# Tuning an antibody Fv against an AraC-type DNA-binding protein

The starting design is an antibody Fv lying across a mostly helical surface of its target, an AraC-type DNA-binding protein from Caulobacter sp. UNC279MFTsu5.1. All structures and outcomes here are computed predictions, not laboratory measurements.

Target: MDDNAARPVKSRPGGLAPWQERKVLHHVSEHLGRSIQIRDLAGLTGLSVGHFSRRFRGSFGLTPRAYLIRRRLEYAKTLLMQTPSHLCQIALASGFSDQSHMSRTFQAIVGSTPTRWRRERAPHPTP

Starting design: VH: QVQLKQSGPGLVQPGGSLSITCTVSGFSLSNYDMHWVRQSPGKGLEWLGVIDYTGISLYNTPFTSRLSINKDNSKSQVFFKMNSLQSNDTAIYYCARLGVFSPSKMAYWGQGTLVTVSA VL: DIQMTQSPVILSVSPGERVSFSCRASQSIEIDLHWYQQRTNGSPRLLIKYASELLSGIPSRFSGSGSGTDFTLSINSVESEDIADYYCQQRLSFPYTFGAGTKLELK

Numbering is sequential along each chain, and binder residues are marked heavy or light. In CDR-H2, heavy I56 rests against target L79, S85, Q89 and I90, while heavy T54 makes a backbone hydrogen bond to target Q89. Heavy N31 and Y53 meet the target loop at G33 and R34. Light I31 covers target R22 and L25, light Y50 covers target H26 and S29, and light F94 leans on target Y75.

## Trial 1: heavy Y53D + heavy S102T

Heavy Y53 hydrogen-bonds to the backbone of target G33 and lies against target R34, while heavy S102, in CDR-H3, has no stable contact. The pair ranks far worse than the start and is dropped. No reliable pose emerges. Losing the tyrosine's reach may matter, but either mutation could be responsible.

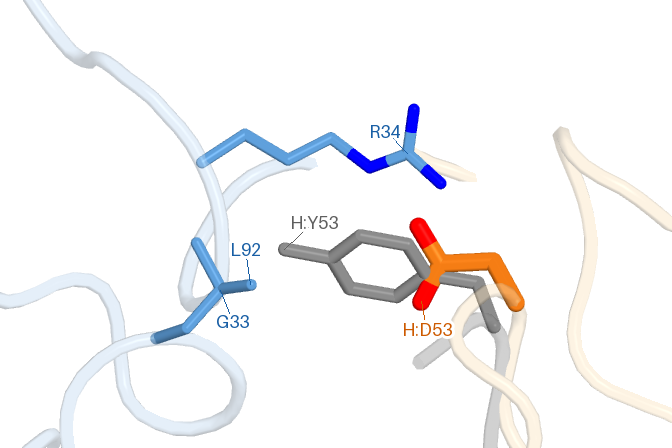
Heavy Y53D overlaid on the earlier pose, with the old side chain gray, the new one orange and target G33, R34 and L92 blue. Here and below, any dashes link polar atoms that lie close in one sampled model; the text counts only contacts that most of the models share.

## Trial 2: heavy N31D

Heavy N31, in CDR-H1, makes a backbone hydrogen bond to target R34. Aspartate ranks worse, so asparagine stays. An acid near arginine looks attractive, but the pose is too uncertain to explain the result.

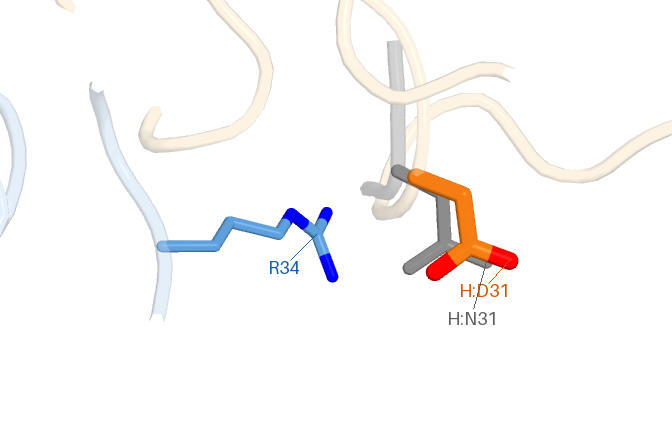
Heavy N31D beside target R34.

## Trial 3: heavy K105V

Heavy K105 sits in CDR-H3 without a lasting target contact. With valine the design ranks far worse and is discarded. It cannot be placed confidently; the lysine may contribute indirectly, through loop shape or charge.

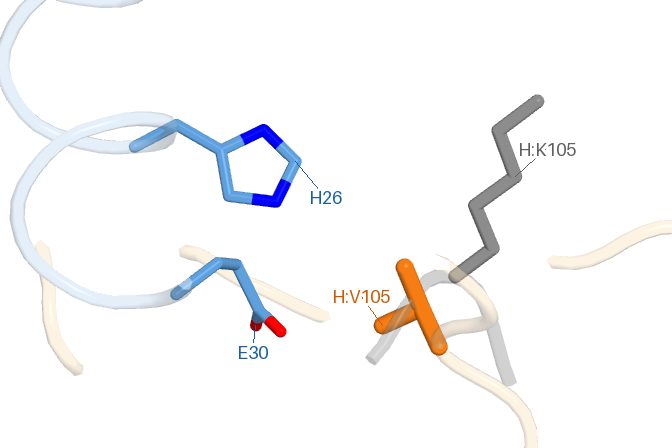
Heavy K105V with target H26 and E30.

## Trial 4: light S52N

Light S52, in CDR-L2, grazes target R22. The mutation ranks worse, leaving the start as the working design. There is no dependable pose from which to read a cause.

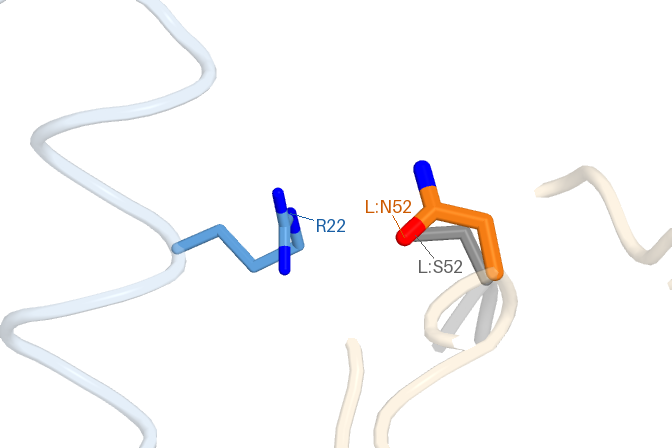
Light S52N near target R22.

## Trial 5: heavy Y53R

Arginine replaces the tyrosine that meets target G33 and R34. This ranks better and becomes the working design. Heavy R53 keeps both the backbone hydrogen bond and the packing, despite the like charge of target R34. A long, flexible hydrogen-bond donor seems to suit this loop.

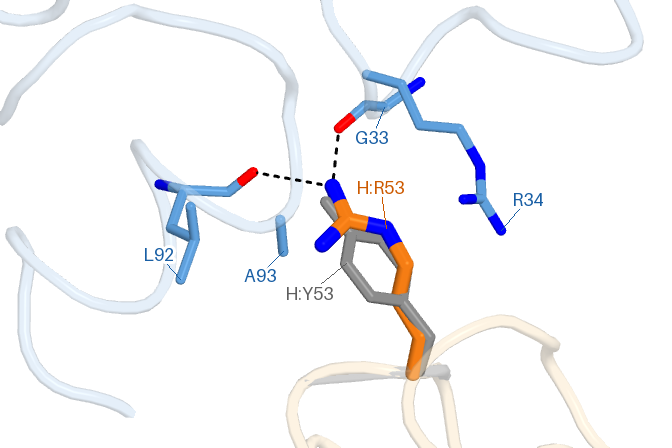
Heavy Y53R among target G33, R34, L92 and A93.

## Trial 6: heavy G99Q

Heavy G99, in CDR-H3, only brushes target E30. Glutamine ranks better and is kept. It makes no persistent target contact, so the interface does not explain the gain. Replacing a flexible glycine may steady the loop.

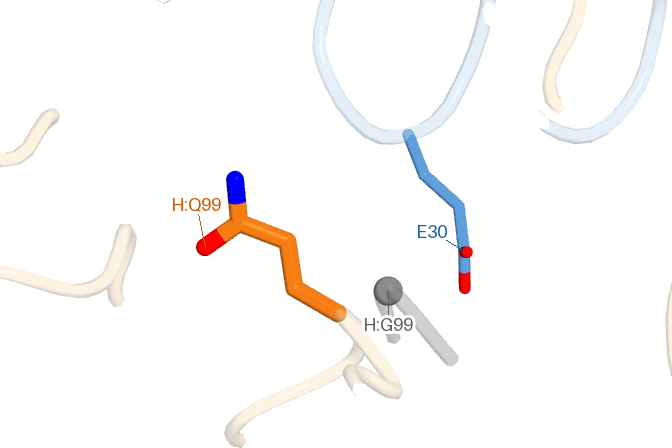
Heavy G99Q with target E30.

## Trial 7: heavy Y32F + heavy Y59H

Heavy Y32 in CDR-H1 skims target R34, and heavy Y59 in CDR-H2 skims target Q82. The ranking is essentially unchanged, and neither mutation is retained. Heavy F32 still skims the arginine, while heavy H59 has no steady partner, suggesting that both positions are peripheral.

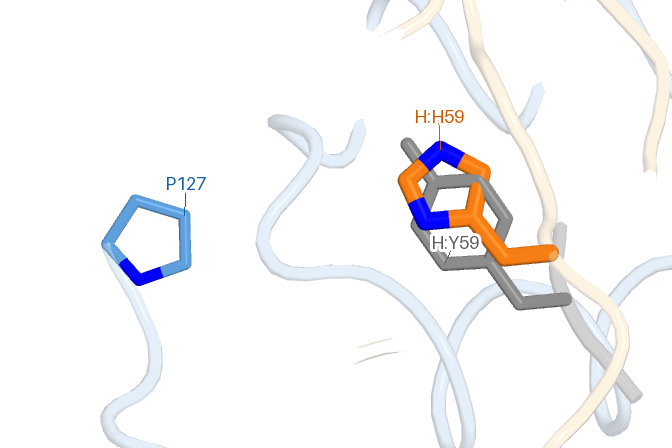
Heavy Y59H with target P127.

## Trial 8: heavy V100L

Heavy V100, in CDR-H3, lightly touches target E30. Leucine ranks about the same, so valine stays. In the variant, target E30 gains a backbone hydrogen bond with heavy L100, a hydrogen bond with light Y50 and a salt bridge with light R91. These polar contacts may merely repay the cost of displacing water.

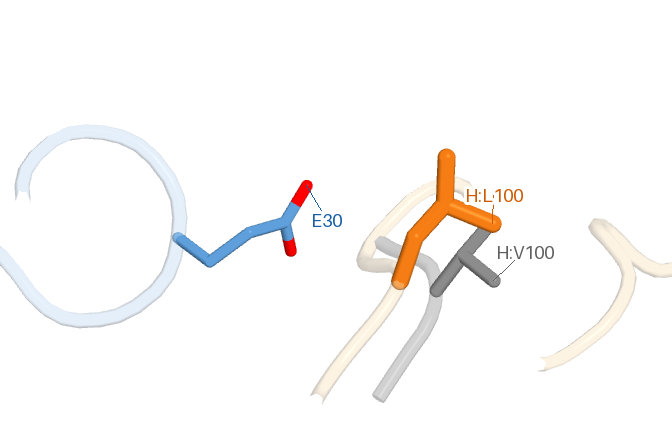
Heavy V100L beside target E30.

## Trial 9: light E30V

In the working design, light E30 of CDR-L1 is in loose contact with target L25, Y67 and R71. Valine ranks worse and is set aside. It grazes target R7, P8 and L25, while hydrogen bonds appear from light Y50 to target E30 and from light S52 to target R22. These apparently do not make up for removing an acid near target Y67 and R71.

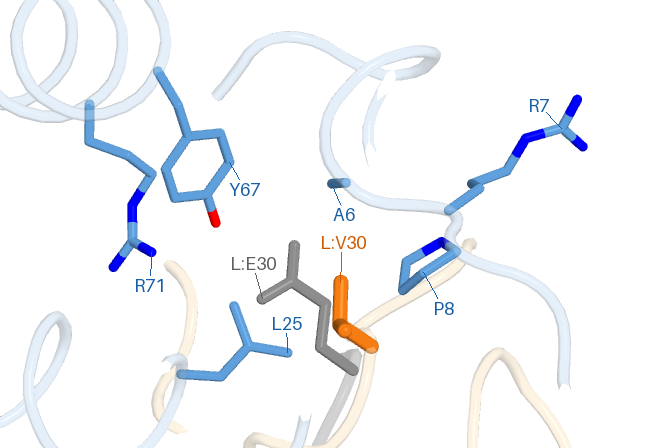
Light E30V with target A6, R7, P8, L25, Y67 and R71.

## Trial 10: heavy D52E + light E53Q

Heavy D52, in CDR-H2, now only brushes target Y75 and A93; light E53, in CDR-L2, hydrogen-bonds to target H26. Together the mutations rank worse and are dropped.

Heavy E52 lies against target Y75 and hydrogen-bonds to it, and light Q53 keeps the bond to target H26. However, heavy R53 loses a bond it has acquired to the backbone of target L92, and heavy L58 shifts from target T78 toward L79 and T83. The longer acid may displace CDR-H2, though the lost light-chain charge could also matter.

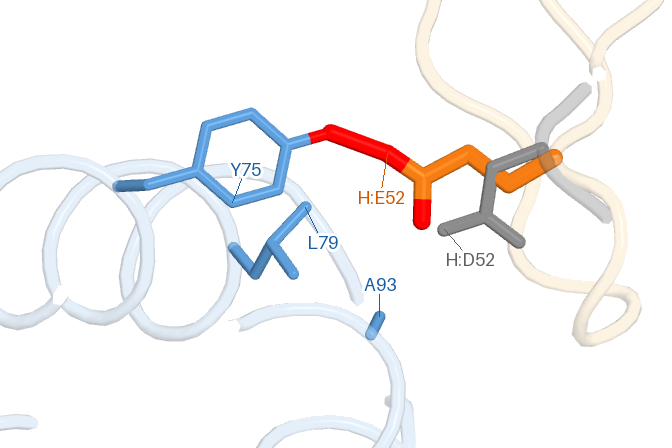
Heavy D52E with target Y75, L79 and A93.

## Trial 11: heavy D52T

The same aspartate, at the edge of target Y75 and A93, becomes threonine. The design ranks better, and the mutation carries forward. Heavy T52 touches those residues just as faintly, but heavy L58 trades target T78 for T83, and light Y50 gains a hydrogen bond to the backbone of target E30. An uncharged side chain probably sits more easily beside this largely nonpolar patch.

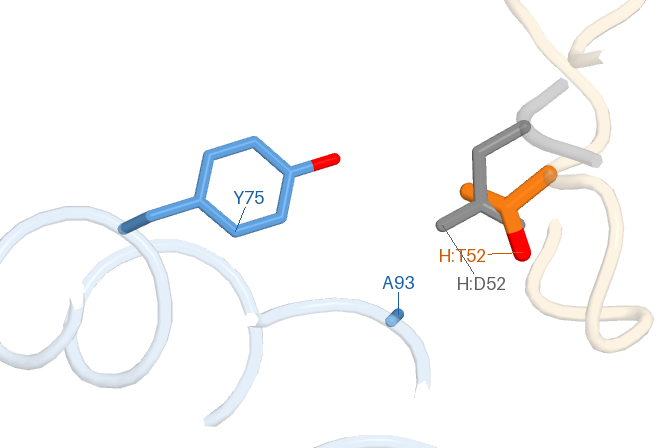
Heavy D52T near target Y75 and A93.

## Trial 12: heavy G55N + light Y50E

Heavy G55, in CDR-H2, grazes target Q89. Light Y50, in CDR-L2, spreads over target H26, S29 and E30, bonding to the backbone of the last. This pair ranks far worse and is rejected.

Heavy N55 still grazes target Q89, but light E50 retains only target H26. Heavy T54 loses its bond to target Q89 and its packing against A93, although light D32 gains a hydrogen bond to target S29. Swapping a broad ring for an acid near target E30 could hurt, as could losing glycine's backbone freedom.

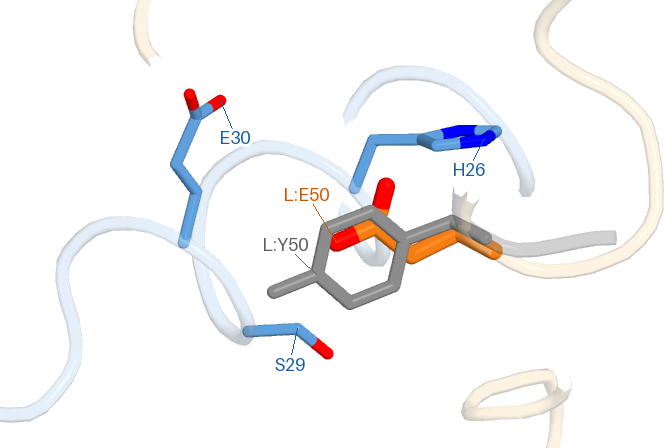
Light Y50E with target H26, S29 and E30.

## Trial 13: light I31V + light L92F

Light I31, in CDR-L1, rests on target R22, L25 and H26, while light L92, in CDR-L3, has no regular partner. The combination ranks better, and both join the working design. Light V31 preserves its contacts, light F92 settles against target R71, and light E30 now packs against target L25. An aromatic face on arginine is a plausible benefit, though neither mutation is tested alone.

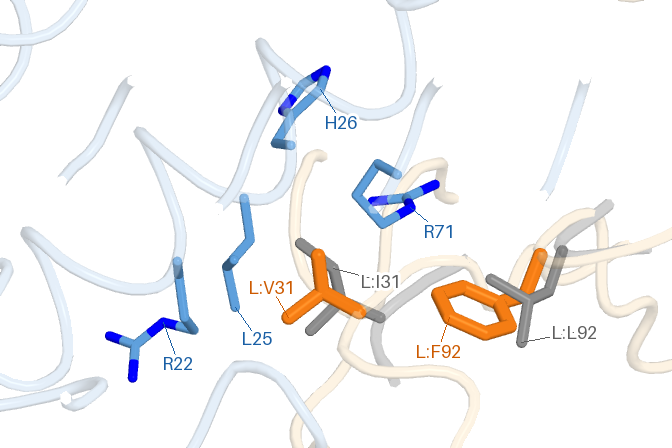
Light I31V + light L92F with target R22, L25, H26 and R71.

## Trial 14: heavy L58T + light K49S

Heavy L58, in CDR-H2, sits against target Q82 and T83, and the framework residue light K49 forms a salt bridge with target E30. The variant ranks far worse, so both residues stay. No trustworthy pose is found. Shorter side chains may forfeit the packing, the charge pair or both.

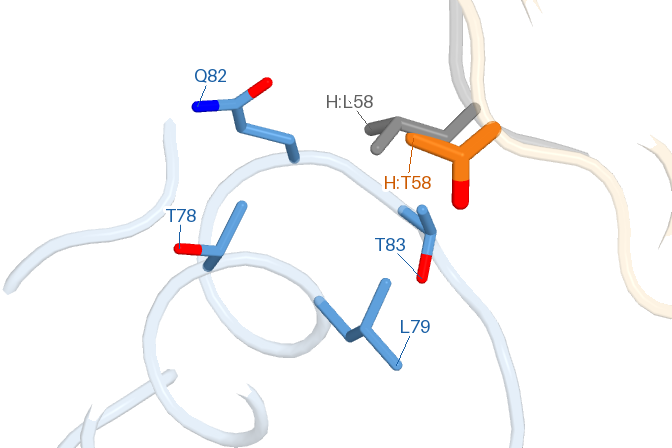
Heavy L58T overlaid on the earlier pose, with target T78, L79, Q82 and T83.

## Trial 15: heavy N31D + heavy F101L

Heavy N31 has its backbone bond to target R34, and heavy F101, in CDR-H3, lies across target E30, H31 and R34. The pair ranks roughly level with the working design and is not adopted. All those contacts persist. Since heavy N31D alone ranks worse in trial 2, its effect seems to depend on the surrounding sequence.

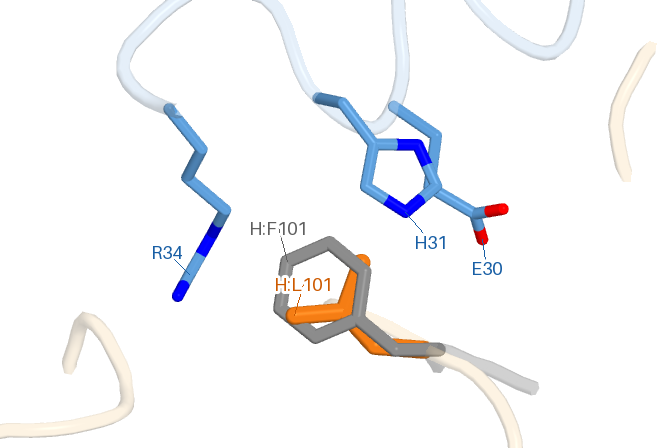
Heavy F101L with target E30, H31 and R34.

## Trial 16: heavy T52L + heavy T54V

Heavy T52 skims target Y75, while heavy T54 makes a backbone bond to target Q89 and leans on target L92. The result ranks better, and both mutations are kept. Heavy L52 reaches target L79, and heavy V54 keeps the threonine's contacts while adding target A93. Nonpolar side chains likely match this patch more closely, although their shares cannot be separated.

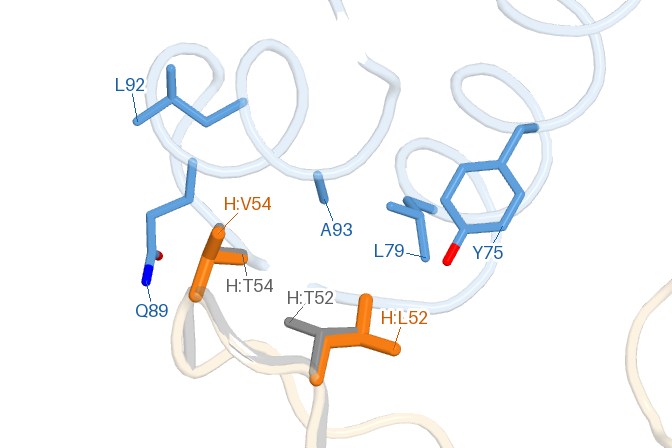
Heavy T52L + heavy T54V with target Y75, L79, Q89, L92 and A93.

## The resulting design and the target's preferences

The best design carries heavy T52L on top of D52T, along with heavy Y53R, T54V and G99Q and light I31V and L92F. It ranks far better than the start, and its interface is predicted with confidence.

Final design: VH: QVQLKQSGPGLVQPGGSLSITCTVSGFSLSNYDMHWVRQSPGKGLEWLGVILRVGISLYNTPFTSRLSINKDNSKSQVFFKMNSLQSNDTAIYYCARLQVFSPSKMAYWGQGTLVTVSA VL: DIQMTQSPVILSVSPGERVSFSCRASQSIEVDLHWYQQRTNGSPRLLIKYASELLSGIPSRFSGSGSGTDFTLSINSVESEDIADYYCQQRFSFPYTFGAGTKLELK

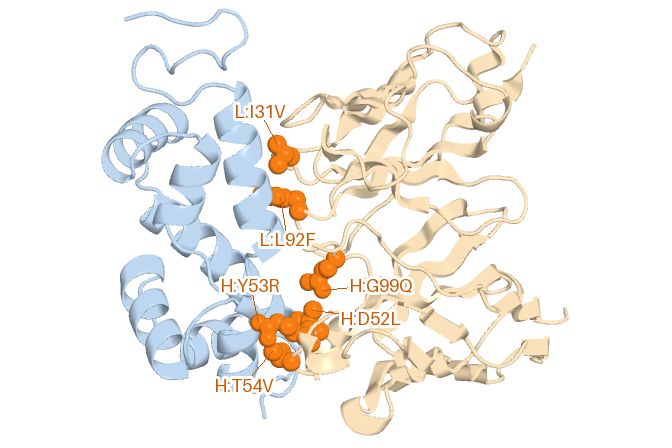
The whole final complex, with the target pale blue, the binder pale orange and side chains that differ from the start as orange spheres.

The predictions favor a nonpolar CDR-H2 face, with heavy L52, V54, I56 and L58 covering the target surface around L79, T83, I90, L92 and A93. Beside it, they favor a long donor, heavy R53, reaching the backbones of target G33 and L92. Heavy N31 and the hydrophobic heavy F101 meet target R34, and glutamine is preferred to glycine at heavy position 99 despite making no steady contact.

On the light chain, the favored design puts a small hydrophobe, V31, on target R22, L25 and H26. It also uses aromatic rings: light Y50 over target H26, S29 and E30, light F92 on target R71, and light F94 on target Y75 and T78. Light E30 pairs with target R71 and Y67, light K49 with target E30, and light E53 with target H26.

The predictions disfavor valine at light position 30 or heavy position 105, and asparagine at light position 52. Aspartate at heavy position 52 fares worse than threonine. On the weaker evidence of paired mutations, they also argue against acids at heavy position 53 or light position 50, replacing heavy G55, and shortening heavy L58 or light K49.